A phenylalanine at the end of a short helix, followed by a cysteine, a proline and a pair of acidic residues, is the landmark of this site on a bacterial ferredoxin family protein. Here we follow a 94-residue minibinder as its side chains are replaced. Every structure and every effect on binding described below comes from computation, not measurement.

The target sequence: MSGGYYMGIPRERIPWAPTVRQEVCSGCQSCVETCPNDVLAFDEQKSHAIVVKPLVCVVLCDKCAQFCPEDAIIFPDRIEFRKQLLQLARDSRQTPSPA

The starting binder: MERIRRRHEAAIDRIVDSEDGLKAFRKVHRMTFMDIMMASPMRLRREIKQAVKGIGRKYKALVEAAKSKDELRSLLKEMDNSMVDAAEAVIAAN

Predicted structure:
Amino acid sequence: MSGGYYMGIPRERIPWAPTVRQEVCSGCQSCVETCPNDVLAFDEQKSHAIVVKPLVCVVLCDKCAQFCPEDAIIFPDRIEFRKQLLQLARDSRQTPSPA
Amino acid sequence: MERIRRRHEAAIDRIVDSEDGLKAFRKVHRMTFMDIMMASPMRLRREIKQAVKGIGRKYKALVEAAKSKDELRSLLKEMDNSMVDAAEAVIAAN
């Protein structure tokens, strides 16, 4: 259960992380430089960014996408994610966390 | 933006002298984009990002086909100018 909690929800149950559209990624590495939590790394062999630590992505942070010149980084739709987050928070209050 | 262009002219020459084609492209694309973003009004950053989108992908393909360091240098300076021109157009319109 590492990674802490957000709104009483274990972080590993929260589906907030970037996805890299590899076909449009230029390989500039702005996203790697921008993220303070090392969520992304550069794959030298494939010549694009990859997600290596999705669970340390700050919930609702999208700075790496803001600094991508090719819009290669996708996050979940905010409206649908907000609905999921509220539902998960209700479930956590009704079903206490195991730890 | 005029000081960015002059600074980038010299920087591109240095990068091309020290890196192979694709690595030079990646460094120039990152430098140009980040300098544009830092020099731009925060309220326009989304529009500017949208205006420069696709330029890097166009020039990546051209760089992969480049046959000489002189061609690489010319392409990267062209990419830099295209990105700065796109950003300036957004700023001028707002």

That landmark, the target's Phe67, meets Phe33, Met34 and Met37 from the binder's second helix. Earlier turns of this helix lie along the target loop from Ser26 to Cys28, while the binder's third and fourth helices and the turn between them face the acidic pair, Glu70 and Asp71. Each trial is made on, and compared with, the best design so far, called the baseline.

The first trial makes two replacements in the second helix, R26K and R30M, and the predicted effect is strongly negative. In the baseline, the binder's Arg26 rests on target Gly27 and Phe42 and hydrogen-bonds to Ser47, while its Arg30 hydrogen-bonds to the backbone of target Cys28. Lysine keeps the charge of arginine but not its flat guanidinium group, and methionine keeps neither. The variant cannot be placed reliably on the target, and this trial alone cannot divide the blame.

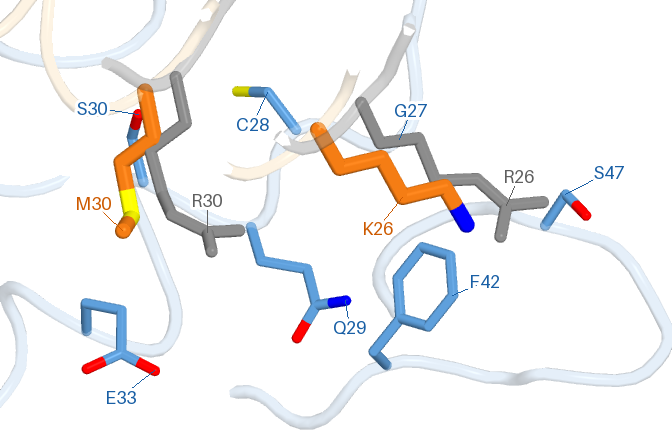
R26K and R30M near target Gly27, Cys28, Phe42 and Ser47, with old side chains in gray, new ones in orange and target residues in blue. These views use one predicted model apiece and draw its polar contacts as dashes; the discussion ignores those that don't recur across predictions.

Next comes R30Y alone, with a negative predicted effect. The binder's Arg30 lies against target Cys28 and Ser30 as it makes its hydrogen bond, and a rigid, neutral ring may be a poor substitute for that flexible, charged arm. The model is too uncertain to say where the tyrosine goes.

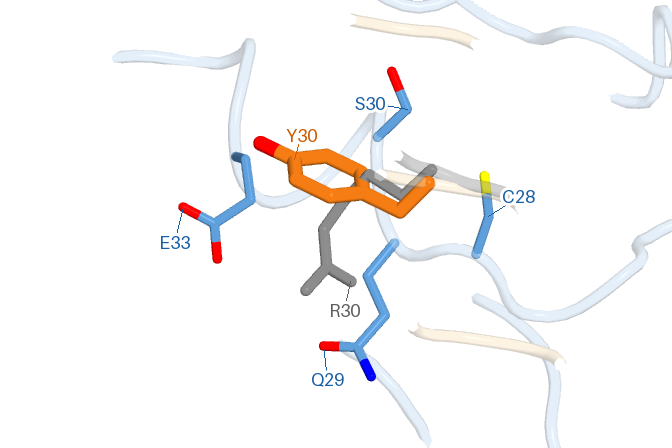
R30Y beside target Cys28, Gln29, Ser30 and Glu33.

Pairing K23R in the second helix with I55M in the fourth has a positive predicted effect. The binder's Lys23 has no lasting contact with the target, whereas Arg23 forms a salt bridge with target Glu44. Binder position 55 only grazes target Glu70 with either side chain. The new bridge is the likelier explanation, though neither replacement is tested alone. Both enter the baseline.

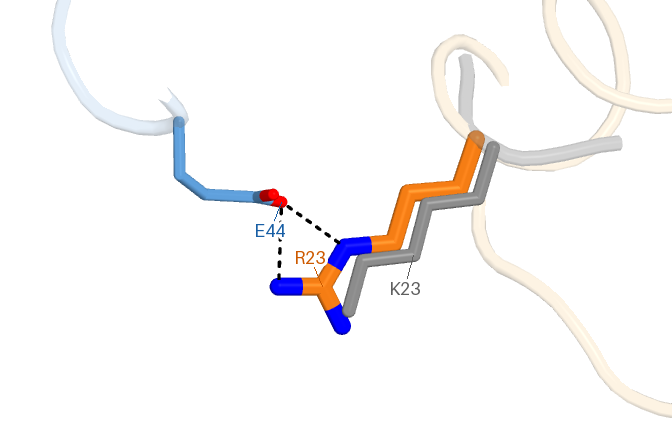
K23R with target Glu44.

For Q50L, in the third helix, the predicted effect is neutral. The binder's Gln50 hydrogen-bonds to target Asp71, and leucine, unable to do so, merely brushes it. That bond seems to be worth little, as often happens where water can serve as an alternative partner. The baseline keeps its glutamine.

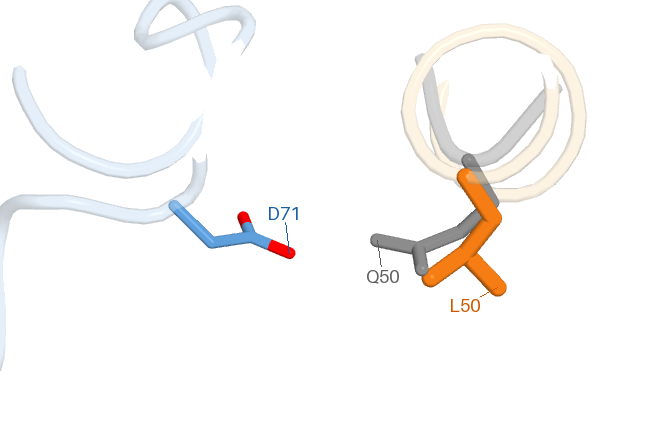
Q50L with target Asp71.

The charge reversal R30E has a strongly negative predicted effect. In the current baseline, the binder's Arg30 makes a salt bridge with target Glu33 as well as its hydrogen bond to the Cys28 backbone. Glutamate still touches Cys28, but it loses the hydrogen bond and brings a negative charge close to Glu33. Turning attraction into repulsion probably accounts for much of the damage.

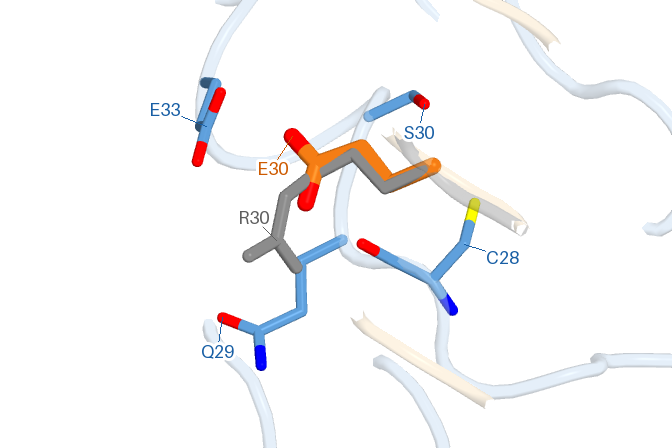
R30E among target Cys28, Gln29, Ser30 and Glu33.

The following trial puts R57L in the fourth helix, and the predicted effect is positive. The binder's Arg57 pairs with target Glu70 in the starting model, but in the current baseline it only leans on Val24. Leucine keeps that contact. A compact hydrocarbon side chain plausibly suits a valine neighbour better than a long, charged one does, although no new contact appears. Leu57 is carried forward.

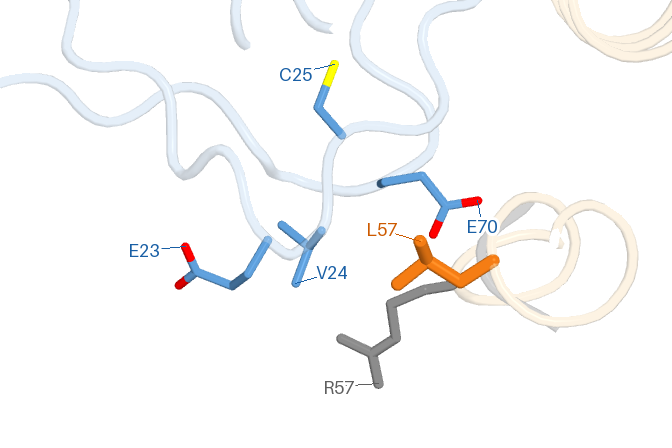
R57L near target Glu23, Val24, Cys25 and Glu70.

F33Y adds just a hydroxyl to a ring on the second helix, and its predicted effect is strongly negative. Like phenylalanine, the tyrosine sits against target Phe67, Cys68 and Pro69. The losses are nearby: binder Met37 comes away from Phe67, and binder Arg30 from target Gln29. Perhaps this nonpolar patch cannot accommodate the hydroxyl without shifting the helix.

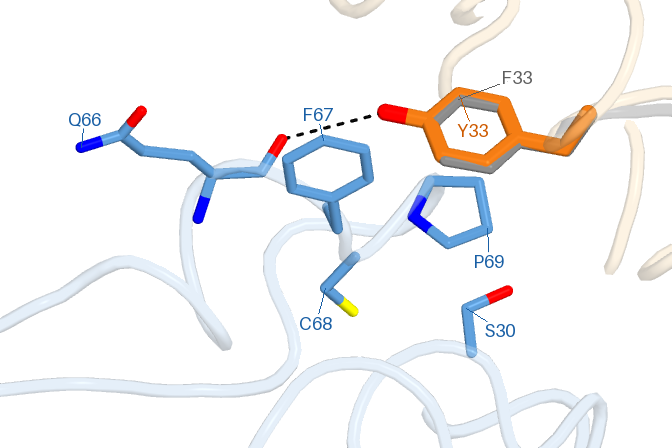
F33Y against target Phe67, Cys68 and Pro69.

With H29N and R30N together, the predicted effect is strongly negative. The binder's Asn29 retains histidine's hydrogen bond to target Ser26 and its contact with Cys28, but no longer reaches Pro69 or Glu70. Binder Asn30 still bonds to the Cys28 backbone and makes hydrogen bonds to target Ser30 and Glu33, yet the salt bridge is gone. The binder's Phe33 also slips off target Cys68. Hydrogen bonds apparently do not make up for lost reach and charge, though either replacement could be the main cause.

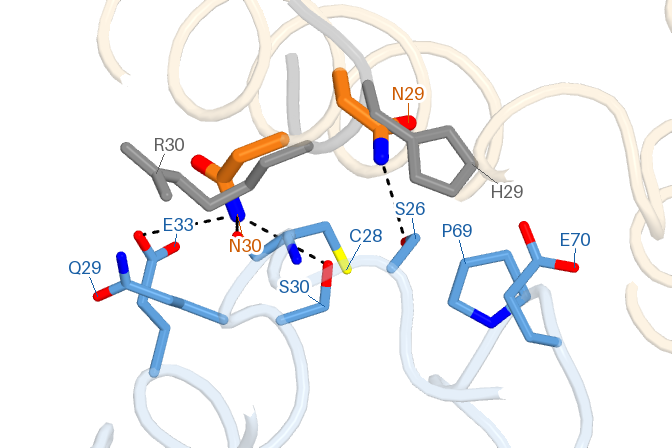
H29N and R30N with target Ser26, Cys28, Ser30, Glu33, Pro69 and Glu70.

Another trial combines K53L, in the turn after the third helix, with L57I, for a strongly negative predicted effect. The binder's Leu53 lies against target Glu70 and Asp71 as lysine does, but cannot form the salt bridge to Asp71. Binder Ile57 still meets target Val24. Removing a positive charge beside the acidic pair is the obvious suspect, but isoleucine, which is less comfortable in helices than leucine, may contribute.

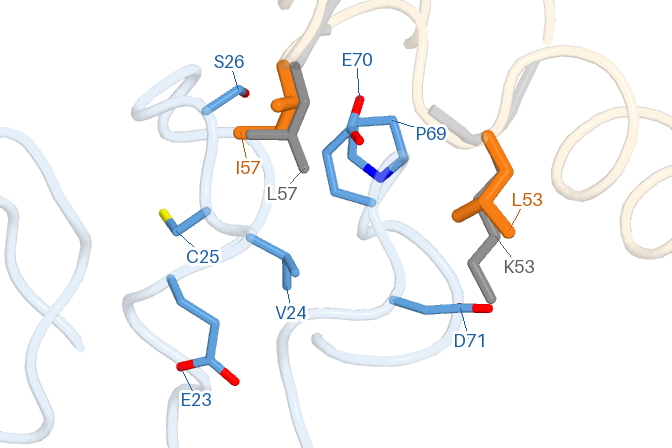
K53L and L57I near target Val24, Glu70 and Asp71.

R30K and K49R exchange one basic residue for another in the second and third helices. The predicted effect is negative. The binder's Lys30 preserves the salt bridge to target Glu33 but lacks the hydrogen bond to Cys28. Binder Arg49 keeps the bridge to target Asp71, moves its hydrogen bond from the backbone of Ala65 to that of Gln66, and settles against Gln66 and Cys68. Charge alone seems insufficient, and the lost Cys28 bond may be why, but the two replacements are not separated.

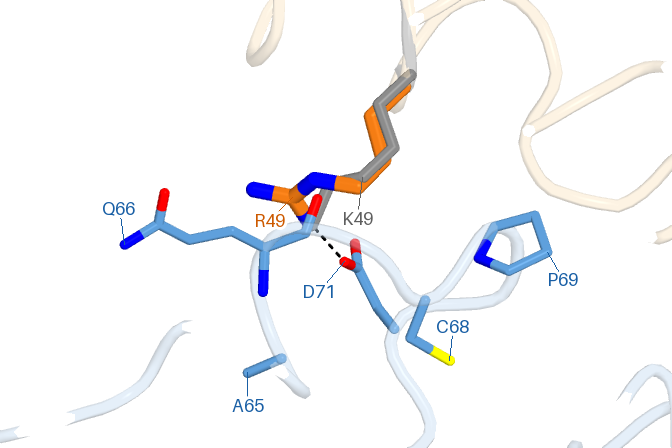
K49R with target Ala65, Gln66, Cys68 and Asp71.

When E9Q and K49Q are made together, the predicted effect is positive. Binder position 9, in the first helix, has no persistent target contact before or after. Binder Gln49 gives up the salt bridge to target Asp71 while still touching it, and hydrogen-bonds to the backbone of Cys68 as well as Ala65. An amide can both donate and accept hydrogen bonds, which may suit this stretch of backbone. Meanwhile the binder's Arg46 takes up a bridge to Asp71, and its Lys53 ends up near the like charge of target Arg21. The contacts point to position 49 without excluding a role for E9Q, and both replacements join the baseline.

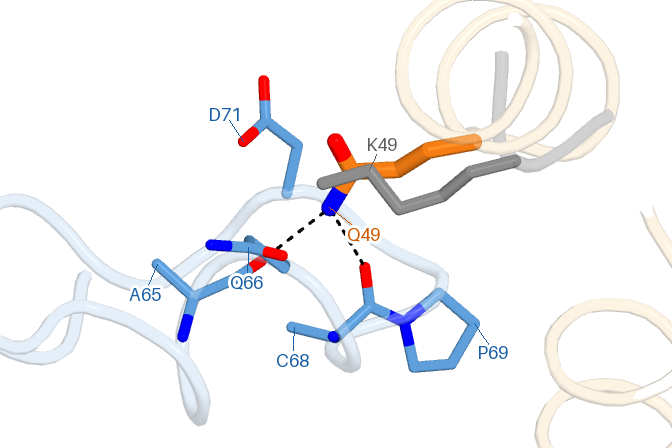
K49Q with target Ala65, Gln66, Cys68 and Asp71.

G54N and G56H replace the glycines where the turn enters the fourth helix, with a strongly negative predicted effect. In the baseline, both hydrogen-bond to target Glu70 through their backbone. Glycine allows close approach and unusual backbone angles, so side chains here may crowd the glutamate or distort the turn. No trustworthy model of the complex emerges to show which, or whether both glycines matter.

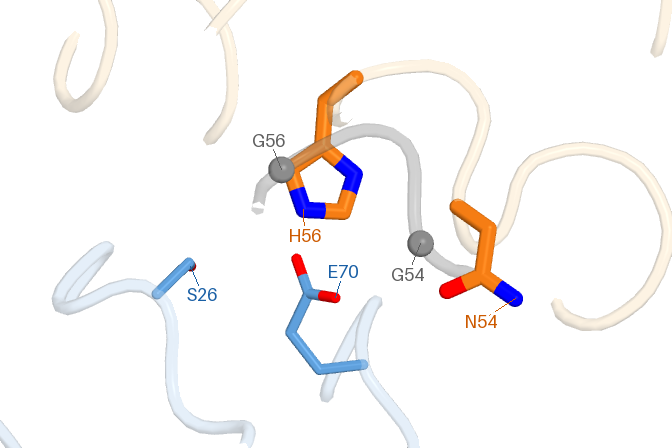
G54N and G56H near target Ser26 and Glu70.

The predicted effect of F33E is strongly negative. It removes the binder's ring from target Phe67, Cys68 and Pro69 and offers a carboxylate instead. The variant's position on the target is uncertain, but taking a charge out of water to cover a nonpolar patch is expected to be costly.

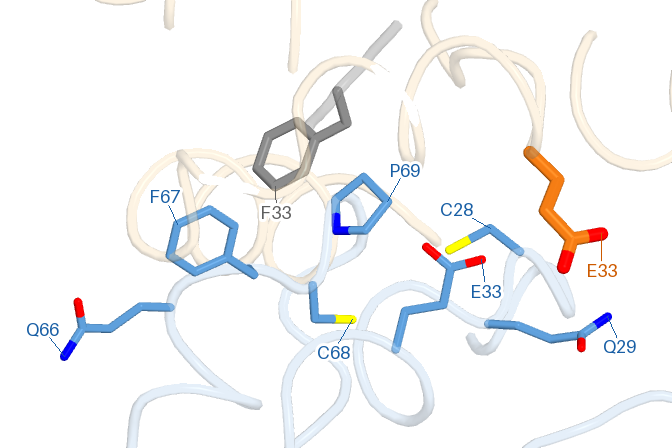
F33E, laid onto the earlier design's pose, with target Phe67, Cys68 and Pro69.

R26M, in the second helix, comes out neutral in its predicted effect. The binder's Arg26 by now has a salt bridge to target Glu44 along with its hydrogen bond to Ser47. Methionine loses both but stays against target Gly27 and Phe42, suggesting that packing is the main job at this position. It also hints that R30M was the costlier half of the first trial, though lysine at 26 is never tried alone. Arg26 stays in the baseline.

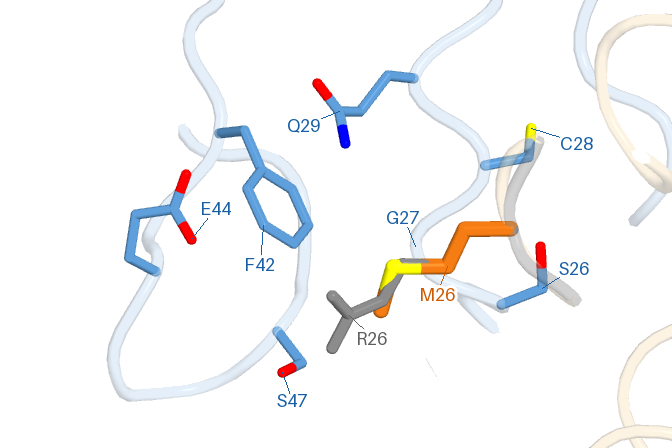
R26M among target Gly27, Phe42, Glu44 and Ser47.

Combining H29M with Q50F gives a negative predicted effect. The binder's Met29 touches target Cys28 and Pro69, but lacks histidine's hydrogen bond to Ser26 and its contact with Glu70. Binder Phe50 only skims target Asp71, which also loses its contacts with binder Arg46 and Gln49. Since leucine is tolerated at 50, suspicion falls on H29M, although the bulkier phenylalanine could be disturbing its neighbours.

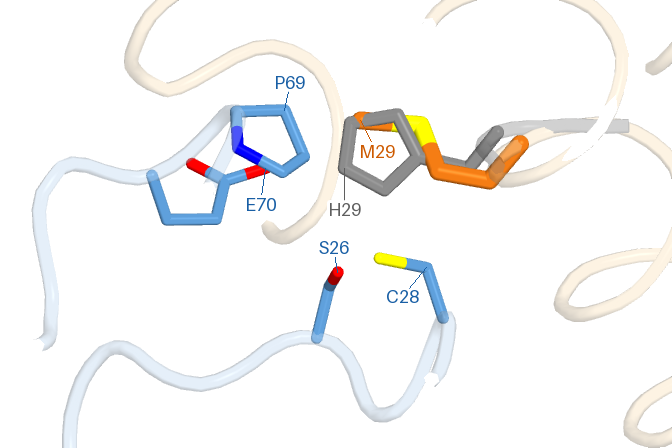
H29M with target Ser26, Cys28, Pro69 and Glu70.

For F33L, the predicted effect is negative. Leucine maintains contact with target Phe67 and Pro69 but not Cys68. New contacts from binder Arg45 to Phe67 and from binder Val52 to Pro69 do not offset the change. The penalty is milder than with tyrosine or glutamate, consistent with a patch that prefers nonpolar side chains and is best filled by a plain aromatic ring.

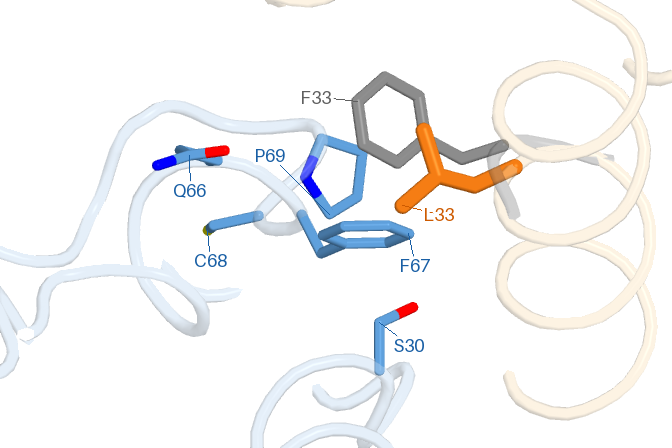
F33L against target Phe67, Cys68 and Pro69.

The best design overall carries E9Q, K23R, K49Q, I55M and R57L. It is predicted to be a far better binder than the starting design, and its interface is modelled with confidence.

Its sequence: MERIRRRHQAAIDRIVDSEDGLRAFRKVHRMTFMDIMMASPMRLRREIQQAVKGMGLKYKALVEAAKSKDELRSLLKEMDNSMVDAAEAVIAAN

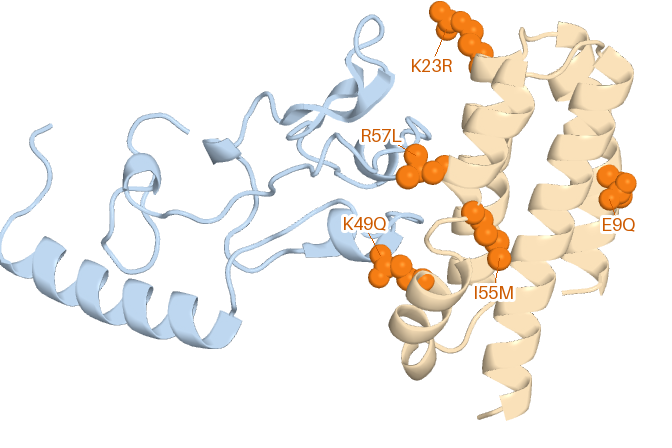
The whole final complex, with the target in pale blue, the binder in pale orange and the side chains that differ from the start as orange spheres.

Against this target, the predictions favor a binder anchored by its second helix. Binder position 33 does best with phenylalanine on target Phe67, Cys68 and Pro69, with methionines at binder positions 37 and 38 also covering Phe67. Binder position 30 does best with arginine, which can reach both the Cys28 backbone and the charge of target Glu33. Paired replacements give less direct support for keeping the binder's His29, which spans target Ser26 and Pro69, and its Lys53, Gly54 and Gly56 around the acidic pair.

At the edges, the predictions favor leucine at binder position 57 against target Val24 and, with less certain credit, arginine at 23 facing target Glu44 and glutamine at 49 along the target backbone. Binder positions 26 and 50 are more forgiving, accepting methionine and leucine respectively. The changes to avoid, by these predictions, are an acidic or aromatic residue at 30, a polar or smaller side chain at 33, and probably anything that strips the positive charge from the turn or adds bulk to its glycines.